# Mutational analysis of a nanobody designed against RedD

The target was RedD from Stigmatella.

Target sequence: MLKECNVLLVDSEDAELGATGTMLSGHFQLRLANSGETALGLLEKQSFDVLCTNLKLPRRNGLQLLRLASGFHPQIASVLIADNREYWECCAPQERQGTFSLLFKPFTPDELISTIWRAMAMVNLKRALANNSQSREKPRRLEQLPPTPSDLVTP

Starting nanobody, numbered sequentially along the chain: QVQLQESGGGLVQPGGSLRLSCAASGRPLSALVVGWFRQAPGKGREFVASIRWFDGRTDYTDSVKGRFTISRDNAKNTMYLQMNNLKPEDTATYYCARSRVGGWRIYLEDFDHWGQGTQVTVSS

This is the structural model for those sequences.
Amino acid sequence: MLKECNVLLVDSEDAELGATGTMLSGHFQLRLANSGETALGLLEKQSFDVLCTNLKLPRRNGLQLLRLASGFHPQIASVLIADNREYWECCAPQERQGTFSLLFKPFTPDELISTIWRAMAMVNLKRALANNSQSREKPRRLEQLPPTPSDLVTP
Amino acid sequence: QVQLQESGGGLVQPGGSLRLSCAASGRPLSALVVGWFRQAPGKGREFVASIRWFDGRTDYTDSVKGRFTISRDNAKNTMYLQMNNLKPEDTATYYCARSRVGGWRIYLEDFDHWGQGTQVTVSS
């Protein structure tokens, strides 16, 4: 049985979204969204282990997105990518409250990958400390095969 | 709201070629993946080809590899499907679609905007 880490990656800048996704390729099962609204739609439809989002998003910033996602998936690991100055300038102290792993730009692929694993470890530790058994796995979509006609054409 | 319109379909003999176009209007195409799908009568809609916006990676269903080529023209907000060496089994209504969800796999449910379709008929 294959064990997989499902990551939702969010950034409104398509070029940055693609570059960050490439850093993660081969390490995680990725879904990419170029808006908070698209990301929320995905979160309602399927399970993710990690939500990794850029802070700067239109209408609802990445912190706000992480807060809403925790309402849908209380055990989702959360990663925020941000410019350092923007993070400290844009957010009231209460908006910085919450459980998420922070990664400041610029970063290397290893730093991003490590941040994601640390975020997952923090969620798992919180579960263990609450004495909540980890015998229950979150429902996940089956790992999709590479694009093929039969996988994409259904009735 | 973005609108997609296919063109370039028609009747062609086996071995012939067609070039389909998919033009976006109303709004700029804001897509991470753009693709072509087809539906023959009595069958489900099947994946044909896709192109990923940020790196240009293309994917094709096995039955069209080597014969079909997907491309895009970002300046014209248009996507193309060049279809060579057409066969009777390629007969279908062809739809273009866009997804604002990306990744390394294609899911039919991710495509949120679809064109009206253009008929391709390969008579033998």
């Amino acid at each position: 049985m294959l064990k997989e880490c499902n990551v939702l990656l969010v950034d409104s800048e398509d070029a940055e979204l693609g570059a960050t996704g490439t850093m993660l390729s081969g390490h995680f099962q990725l879904r990419l969204a170029n808006s908070g609204e698209t990301a929320l739609g995905l979160l309602e439809k399927q399970s993710f282990d990690v939500l990794c989002t850029n802070l700067k998003l239109p209408r609802r910033n990445g912190l706000q997105l992480l807060r809403l996602a925790s309402g849908f998936h209380p055990q989702i690991a959360s990663v925020l990518i941000a410019d350092n100055r923007e993070y400290w300038e844009c957010c009231a102290p209460q908006e910085r409250q919450g459980t998420f792993s922070l990664l400041f730009k610029p970063f290397t692929p290893d730093e991003l990958i490590s941040t994601i694993w640390r975020a997952m470890a923090m969620v798992n530790l919180k579960r263990a400390l609450a004495n909540n058994s980890q015998s229950r796995e979150k429902p996940r979509r089956l790992e999709q095969l590479p694009p093929t006609p039969s996988d994409l054409v259904t009735p | 709201q973005v609108q997609l319109q296919e063109s370039g379909g028609g009747l062609v003999q086996p071995g012939g070629s067609l070039r389909l176009s998919c033009a976006a209007s109303g709004r700029p195409l804001s897509a991470l993946v753009v693709g072509w799908f087809r539906q023959a009568p009595g069958k489900g809609r099947e994946f044909v080809a896709s192109i990923r916006w940020f790196d240009g990676r293309t994917d094709y269903t096995d039955s069209v590899k080597g014969r079909f080529t997907i491309s895009r023209d970002n300046a014209k907000n248009t996507m193309y499907l060049q279809m060579n060496n057409l066969k009777p089994e390629d007969t279908a209504t062809y739809y273009c679609a866009r997804s604002r969800v990306g990744g390394w796999r294609i899911y039919l449910e991710d495509f949120d905007h679809w064109g009206q379709g253009t008929q391709v008929t390969v008579s033998s």

All structures and binding effects described here were predicted by computation, and none was measured.

## 1. Val34 to Thr and Arg100 to Asp

The first candidate changed binder Val34 to Thr in CDR1 and Arg100 to Asp in CDR3. Val34 had no persistent target contact, while Arg100 only grazed target Leu32, Ala33, Asn34 and Thr38. Predicted affinity was higher, and this candidate became the parent, the best design so far and the basis for further mutation.

Thr34 also lacked a stable contact, but Asp100 packed against target Asn34 and hydrogen-bonded to it, including backbone to backbone. A short hydrogen-bond acceptor probably suited this amide better than a long arginine, although neither mutation was tested alone.

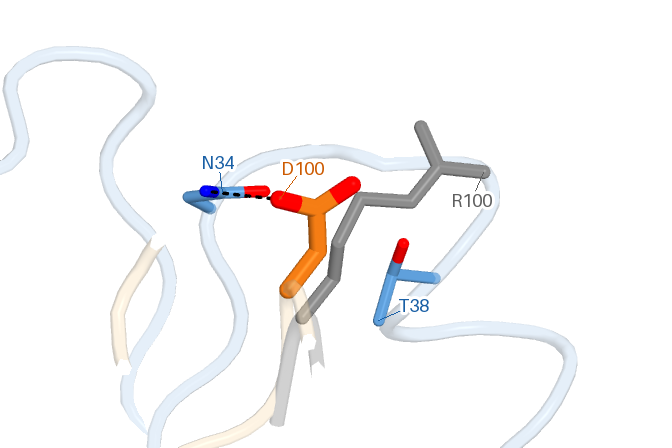
Arg100 to Asp beside target Asn34 and Thr38, with the old side chain gray, the new one orange and target residues blue. Each close-up shows one of several predicted models, with close polar atoms joined by dashes; some don't hold up in repeat predictions, and the text doesn't count them.

## 2. Arg105 to Trp and Glu109 to Leu

Two CDR3 charges were removed by mutating Arg105 to Trp and Glu109 to Leu. Arg105 had lightly touched target Arg31 and Pro147, and Glu109 had brushed target Lys45. The modelled interaction became far weaker, and the parent was kept. The nanobody could not be placed reliably, so no contacts were available to explain the loss.

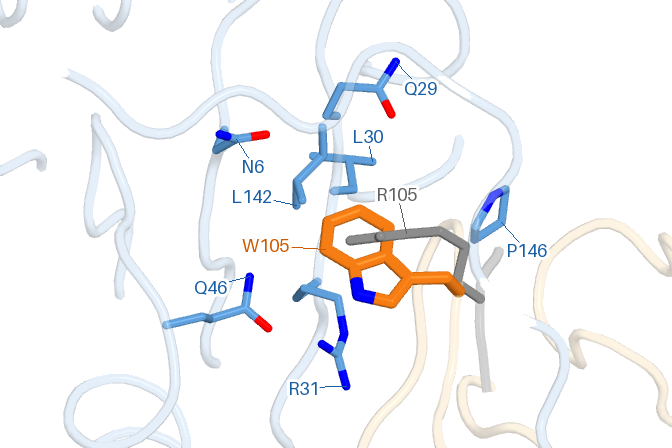
Arg105 to Trp, with target residues including Gln29, Leu30 and Arg31.

## 3. Phe54 to Leu and Ile106 to Gly

This candidate combined Phe54 to Leu in CDR2 with Ile106 to Gly in CDR3. Phe54 had rested against target Gly18 and Leu32, whereas Ile106 scarcely reached target Leu152. The pair was computed to be strongly unfavorable and was discarded. No dependable binding geometry emerged. Leucine may have covered the helix surface at Gly18 less well than a flat ring, or the new glycine may have loosened CDR3.

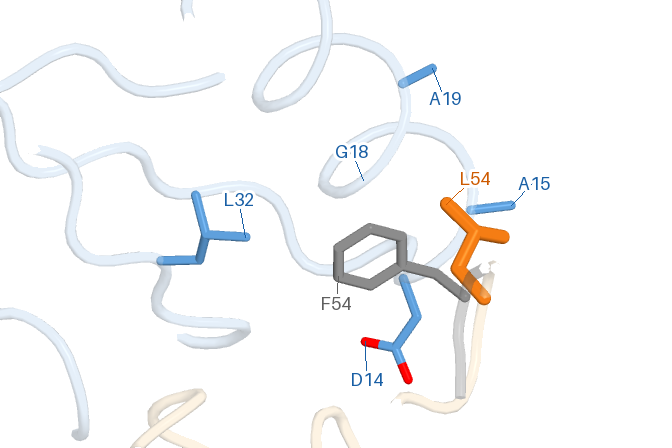
Phe54 to Leu, overlaid on the parent's pose near target Asp14, Gly18 and Leu32.

## 4. Ala31 to Leu and Arg105 to Ser

Binder Ala31, in marginal contact with target Asp14 from CDR1, was mutated to Leu, and Arg105, at the edge of target Arg31 and Pro147, to Ser. Predicted affinity was much lower, and neither mutation was kept. The complex had no well-defined arrangement, and the slight original contacts did not account for so large an effect.

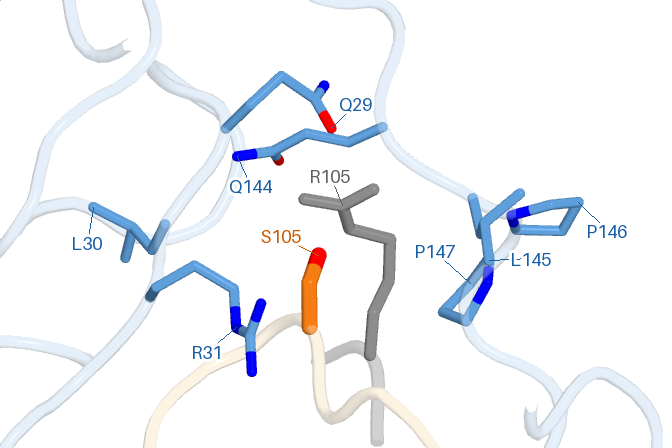
Arg105 to Ser, superimposed on the parent's pose beside target Arg31, Pro146 and Pro147.

## 5. Arg105 to Glu and Ile106 to Leu

Adjacent CDR3 residues were changed, Arg105 to Glu and Ile106 to Leu. The first had skimmed target Arg31 and Pro147, and the second target Leu152. Predicted affinity was essentially unchanged, so the parent stayed. Glu105 grazed target Arg31 and Leu106 grazed target Val153. Tolerance of a charge reversal suggested that a positive charge at position 105 was not essential.

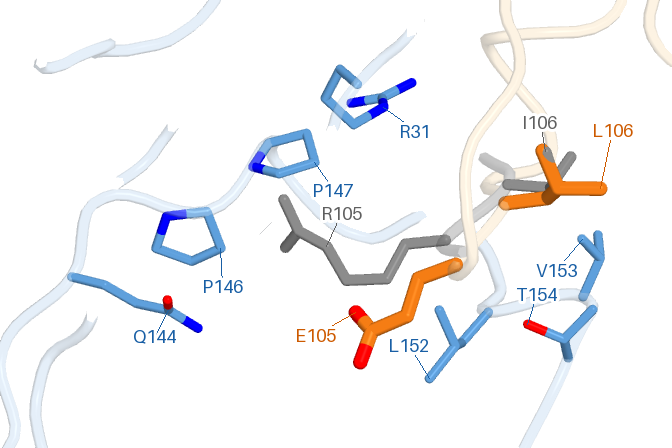
Arg105 to Glu and Ile106 to Leu, with target Arg31, Pro147, Leu152 and Val153.

## 6. Ala31 to Arg and Leu108 to Met

Ala31 to Arg in CDR1 was paired with Leu108 to Met in CDR3. Both original residues made only faint contacts, Ala31 with target Asp14 and Leu108 with target Leu152 and Val153. The modelled interaction weakened, and the candidate was dropped.

The binder's new Arg31 packed against target Asp14 and formed a salt bridge with it, while Met108 held no lasting contact. An exposed salt bridge often barely repays the cost of shedding water, which may be why this one did not yield a net gain.

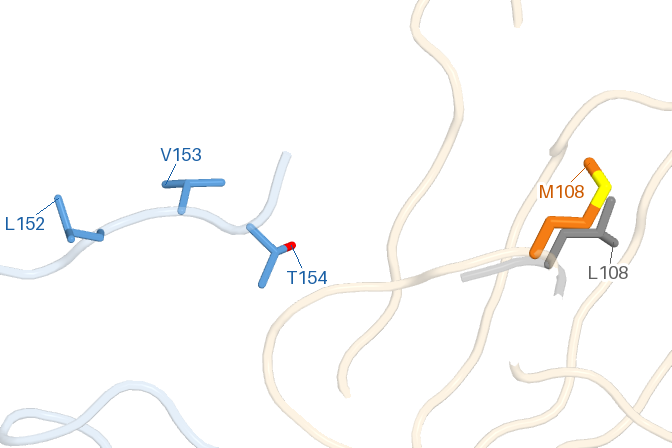
Leu108 to Met near target Leu152, Val153 and Thr154.

## 7. Arg105 to Glu and Tyr107 to Arg

Arg105 to Glu recurred, this time with Tyr107 to Arg in the same loop. Tyr107 had lain against target Arg31, while Arg105 had only brushed that residue and Pro147. The combination was computed to be unfavorable and was not adopted.

The nanobody shifted, leaving Glu105 without a steady contact. Arg107 hydrogen-bonded to target Gln46, and binder Gly102 gained a backbone hydrogen bond to target Arg31. However, Arg107 also pressed against Arg31, and repulsion between the two positive charges plausibly outweighed those gains.

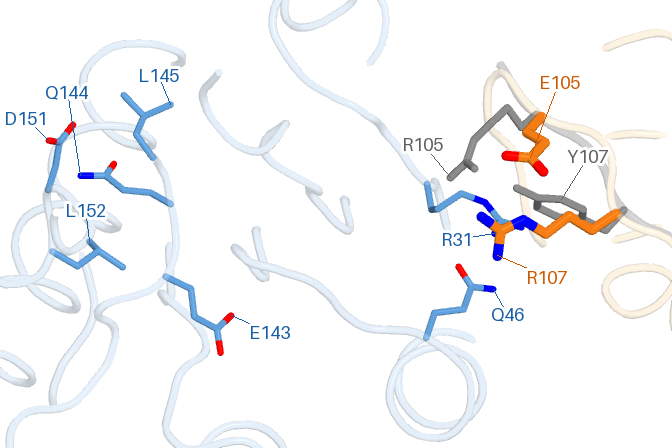
Tyr107 to Arg and Arg105 to Glu, with target residues including Arg31 and Gln46.

## 8. Phe54 to Leu and Asp100 to Asn

Binder Phe54, which covered target Gly18 and Leu32, was mutated to Leu, and Asp100, which hydrogen-bonded to target Asn34, to Asn. Predicted affinity fell sharply, leaving the parent in place. No trustworthy pose was obtained. Both candidates containing Leu54 had behaved this way, consistent with a need for the aromatic ring, but each carried a second mutation.

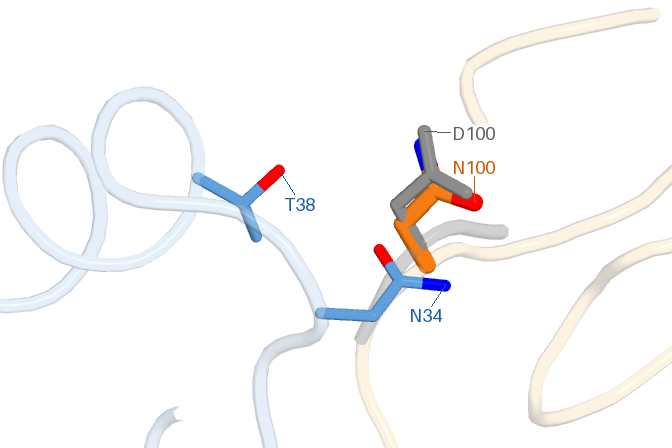
Asp100 to Asn beside target Asn34 and Thr38.

## 9. Ala31 to Pro and Asp100 to Gly

The binder mutations were Ala31 to Pro, at a slight contact with target Asp14, and Asp100 to Gly, at the hydrogen bonds to target Asn34. The result was a weaker modelled interaction, and both were set aside.

Gly100 preserved the backbone bond to Asn34 but lost the additional hydrogen bond and the packing, a likely source of the decline. Pro31 grazed target Asp14 and Asn34. Binder Ser30 gained a backbone hydrogen bond to Asn34, while binder Leu32 stopped packing against Asp14.

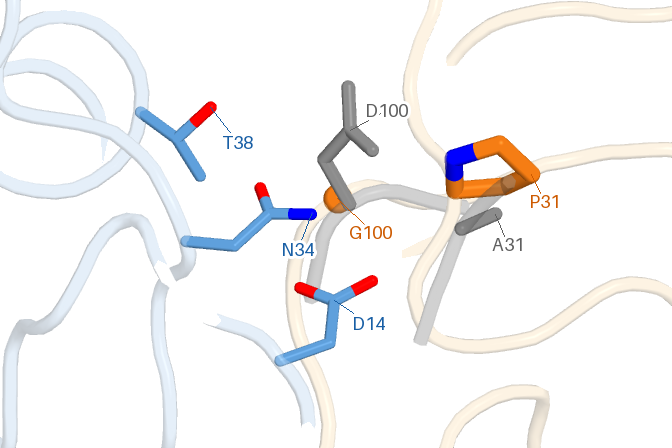
Asp100 to Gly and Ala31 to Pro, with target Asp14, Asn34 and Thr38.

## 10. Gly102 to Lys and Arg105 to Thr

In CDR3, Gly102 was changed to Lys and Arg105 to Thr. Gly102 had shared a main-chain hydrogen bond with target Leu32, and Arg105 had lightly met target Arg31 and Pro147. This pair was computed to be highly unfavorable and was rejected. The binding mode was uncertain, but a long lysine may not have fitted where the loop ran against the target strand.

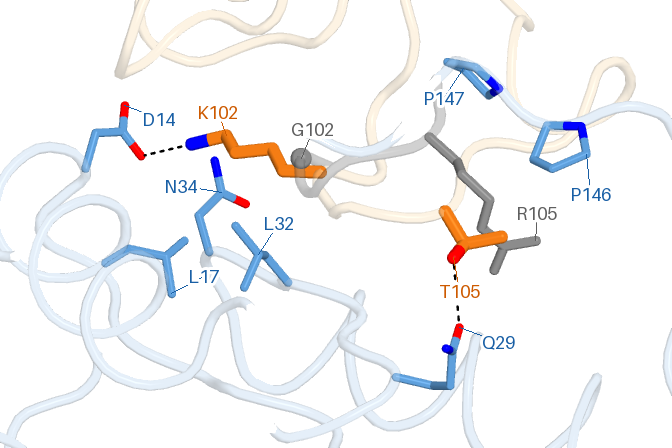
Arg105 to Thr and Gly102 to Lys, with target Leu17, Leu32, Asn34 and Pro147.

## 11. Ser30 to Asn and Tyr107 to His

Ser30 to Asn altered a CDR1 residue with no regular target contact, and Tyr107 to His altered the CDR3 ring lying on target Arg31. The modelled interaction was much weaker, so the parent was retained. In a shifted pose, Asn30 brushed target Asp14 and Asn34, and His107 still packed against Arg31. The smaller, more polar ring may have been a poorer partner, though the contacts gave no clear explanation.

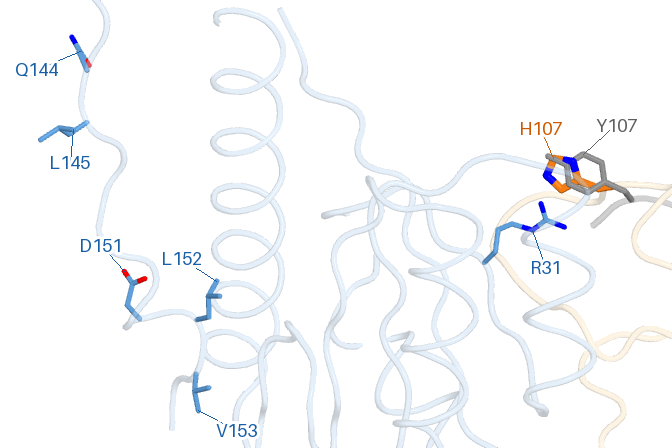
Tyr107 to His near target Arg31, Leu145 and Leu152.

## 12. Val101 to Phe and Tyr107 to Gly

Two CDR3 packing residues were replaced, Val101 to Phe and Tyr107 to Gly. They had contacted target Leu42 and Arg31, respectively. Predicted affinity was far lower, and the candidate went no further. With no reliable model of the complex, crowding near Leu42 could not be distinguished from loss of the ring against Arg31.

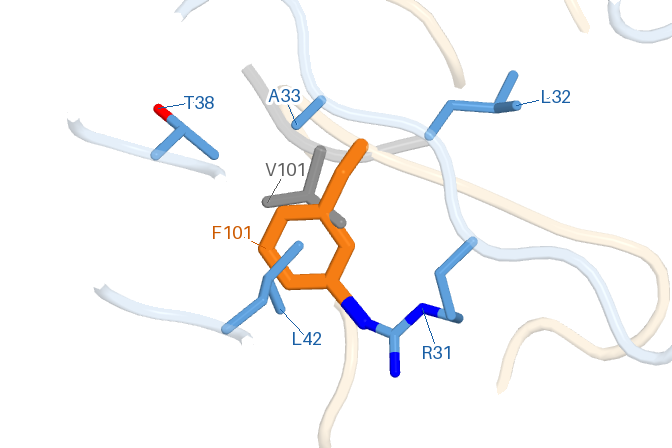
Val101 to Phe among target Ala33, Thr38 and Leu42.

## 13. Gly103 to Leu and Leu108 to Tyr

This candidate carried Gly103 to Leu and Leu108 to Tyr in CDR3. Gly103 had just reached target Leu30 and Leu32, and Leu108 had skimmed target Leu152 and Val153. The changes were computed to be markedly unfavorable and were not kept. The nanobody found no convincing placement, possibly because a branched leucine was too bulky so near the target strand.

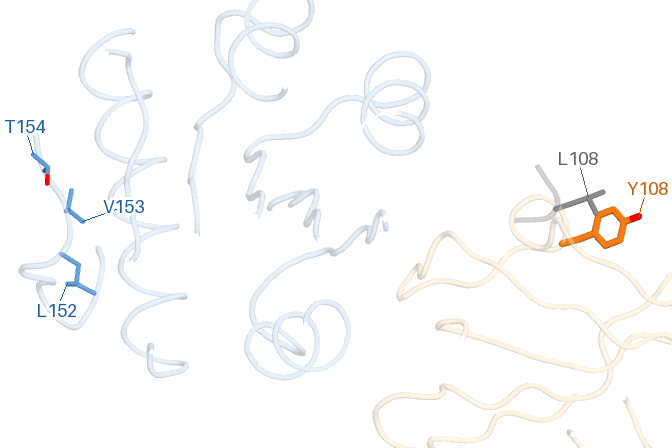
Leu108 to Tyr beside target Leu152, Val153 and Thr154.

## 14. Asp100 to Ser and Tyr107 to Asp

Binder Asp100, the partner of target Asn34, was mutated to Ser, and Tyr107, the partner of target Arg31, to Asp. Predicted affinity was lower, and the parent stood.

The pose moved, Ser100 kept only the backbone bond to Asn34, and binder Leu32 lost its packing against target Asp14. Asp107 hardly touched Arg31, suggesting that an opposite charge on a short side chain was no substitute for a broad ring.

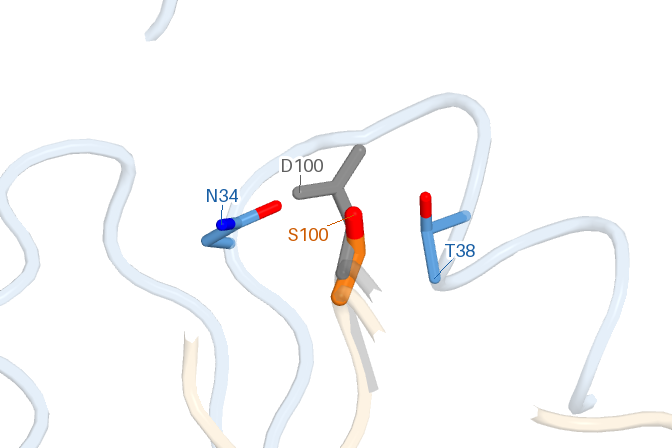
Asp100 to Ser with target Asn34 and Thr38.

## 15. Asp100 to Asn and Tyr107 to Asn

The same binder residues, facing target Asn34 and Arg31, were changed again, Asp100 to Asn and Tyr107 to Asn. The modelled interaction weakened greatly, and the pair was discarded.

Asn100 packed against Asn34 without the hydrogen bonds, and Asn107 had no stable contact. As the nanobody repositioned, packing was also lost between binder Leu32 and target Asp14, and between binder Trp104 and target Leu30. Disturbing two anchors together apparently unsettled the wider interface.

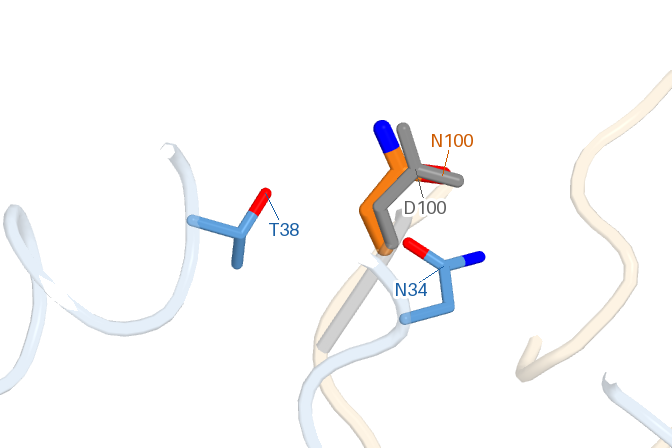
Asp100 to Asn, drawn with target Asn34 and Thr38.

## 16. Arg105 to Thr and Tyr107 to Leu

Arg105 to Thr was combined with Tyr107 to Leu in CDR3. The arginine had grazed target Arg31 and Pro147, and the tyrosine had packed against Arg31. A large drop in predicted affinity ruled the candidate out.

In the altered pose, Thr105 made no consistent contact and Leu107 only brushed Arg31, although binder Trp53 gained packing against target Asp14. Hydrophobicity alone seemed insufficient at position 107, but Thr105 may have contributed to the loss.

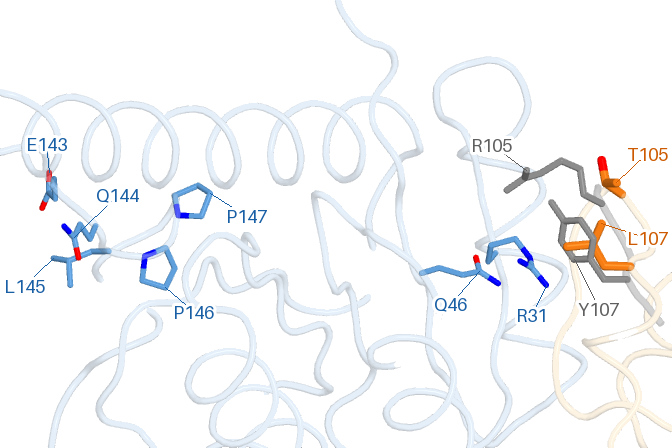
Tyr107 to Leu and Arg105 to Thr, with target Arg31, Gln46 and Pro147.

## 17. Gly102 to Ala and Tyr107 to Phe

Gly102 to Ala added a methyl group where the binder backbone bonded to target Leu32, and Tyr107 to Phe removed the hydroxyl from the ring on target Arg31. The modelled interaction became stronger, and this candidate became the parent.

Ala102 retained the backbone bond and now also packed against target Leu32, while Phe107 stayed against Arg31. The methyl probably filled a small hydrophobic space, and the ring preserved a flat surface for the arginine. The two contributions were not separated.

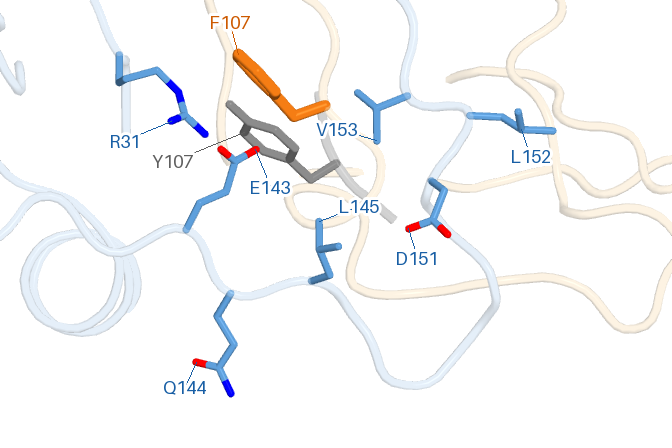
Tyr107 to Phe near target Arg31, Leu145 and Leu152.

## 18. Gly103 to Ser and Trp104 to Ala

In the new parent's CDR3, Gly103 was mutated to Ser and Trp104 to Ala. Gly103 had faintly touched target Leu30, while Trp104 had packed against target Gly21, Ser25 and Leu30. The pair was computed to be favorable, and both mutations were kept.

The pose shifted, with Ser103 hydrogen-bonding to and packing against target Arg31, and Ala104 only grazing Leu30. Removing the bulky indole may have let the loop settle where serine could reach Arg31, though neither mutation was examined alone.

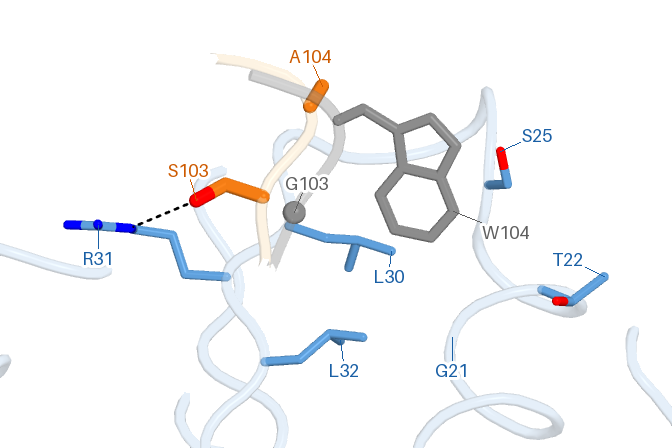
Trp104 to Ala and Gly103 to Ser, with target Gly21, Ser25, Leu30 and Arg31.

## Final design and target preferences

Candidate 18 was the best design overall, with a confidently modelled interface and far higher predicted affinity than the starting nanobody. It carried Val34 to Thr, Arg100 to Asp, Gly102 to Ala, Gly103 to Ser, Trp104 to Ala and Tyr107 to Phe.

Final sequence: QVQLQESGGGLVQPGGSLRLSCAASGRPLSALVTGWFRQAPGKGREFVASIRWFDGRTDYTDSVKGRFTISRDNAKNTMYLQMNNLKPEDTATYYCARSDVASARIFLEDFDHWGQGTQVTVSS

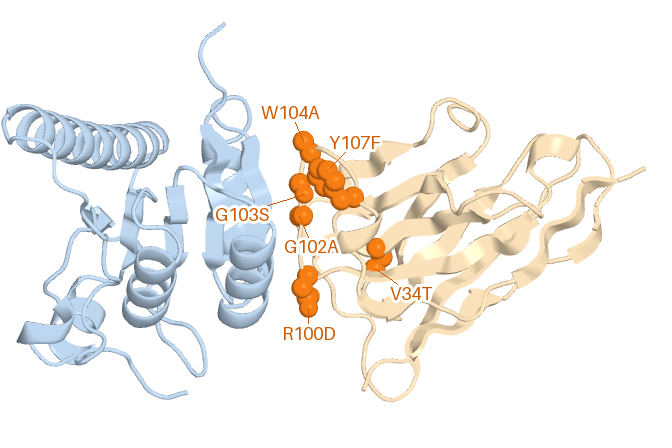
The whole final complex, with the target pale blue, the binder pale orange and side chains that differ from the start as orange spheres.

The predictions favored a CDR3 fitted closely along target residues Leu30 to Asn34. Aspartate served best at binder position 100, hydrogen-bonding to Asn34. Small side chains suited positions 102 to 104, with Ala102 against target Leu32. Target Arg31 was engaged by a hydrogen bond from Ser103, a salt bridge from Asp110 and a six-membered aromatic ring at position 107.

Hydrophobic residues completed the modelled interface. Binder Leu32 lay against target Asp14, Leu17 and Leu32 to Asn34, binder Phe54 against target Gly18 and Leu32, and binder Val101 against target Leu42. Binder Leu32 and Asp110 were never varied, so their roles rested on contacts alone.

With the caution that all mutations came in pairs, the predictions disfavored larger residues at positions 101 to 103 (Phe, Lys and Leu, respectively), replacement of Asp100 or Phe54, and every residue tried at position 107 other than Tyr or Phe. They favored backbone pairing and close, compact packing along the target strand over added bulk or a new peripheral salt bridge.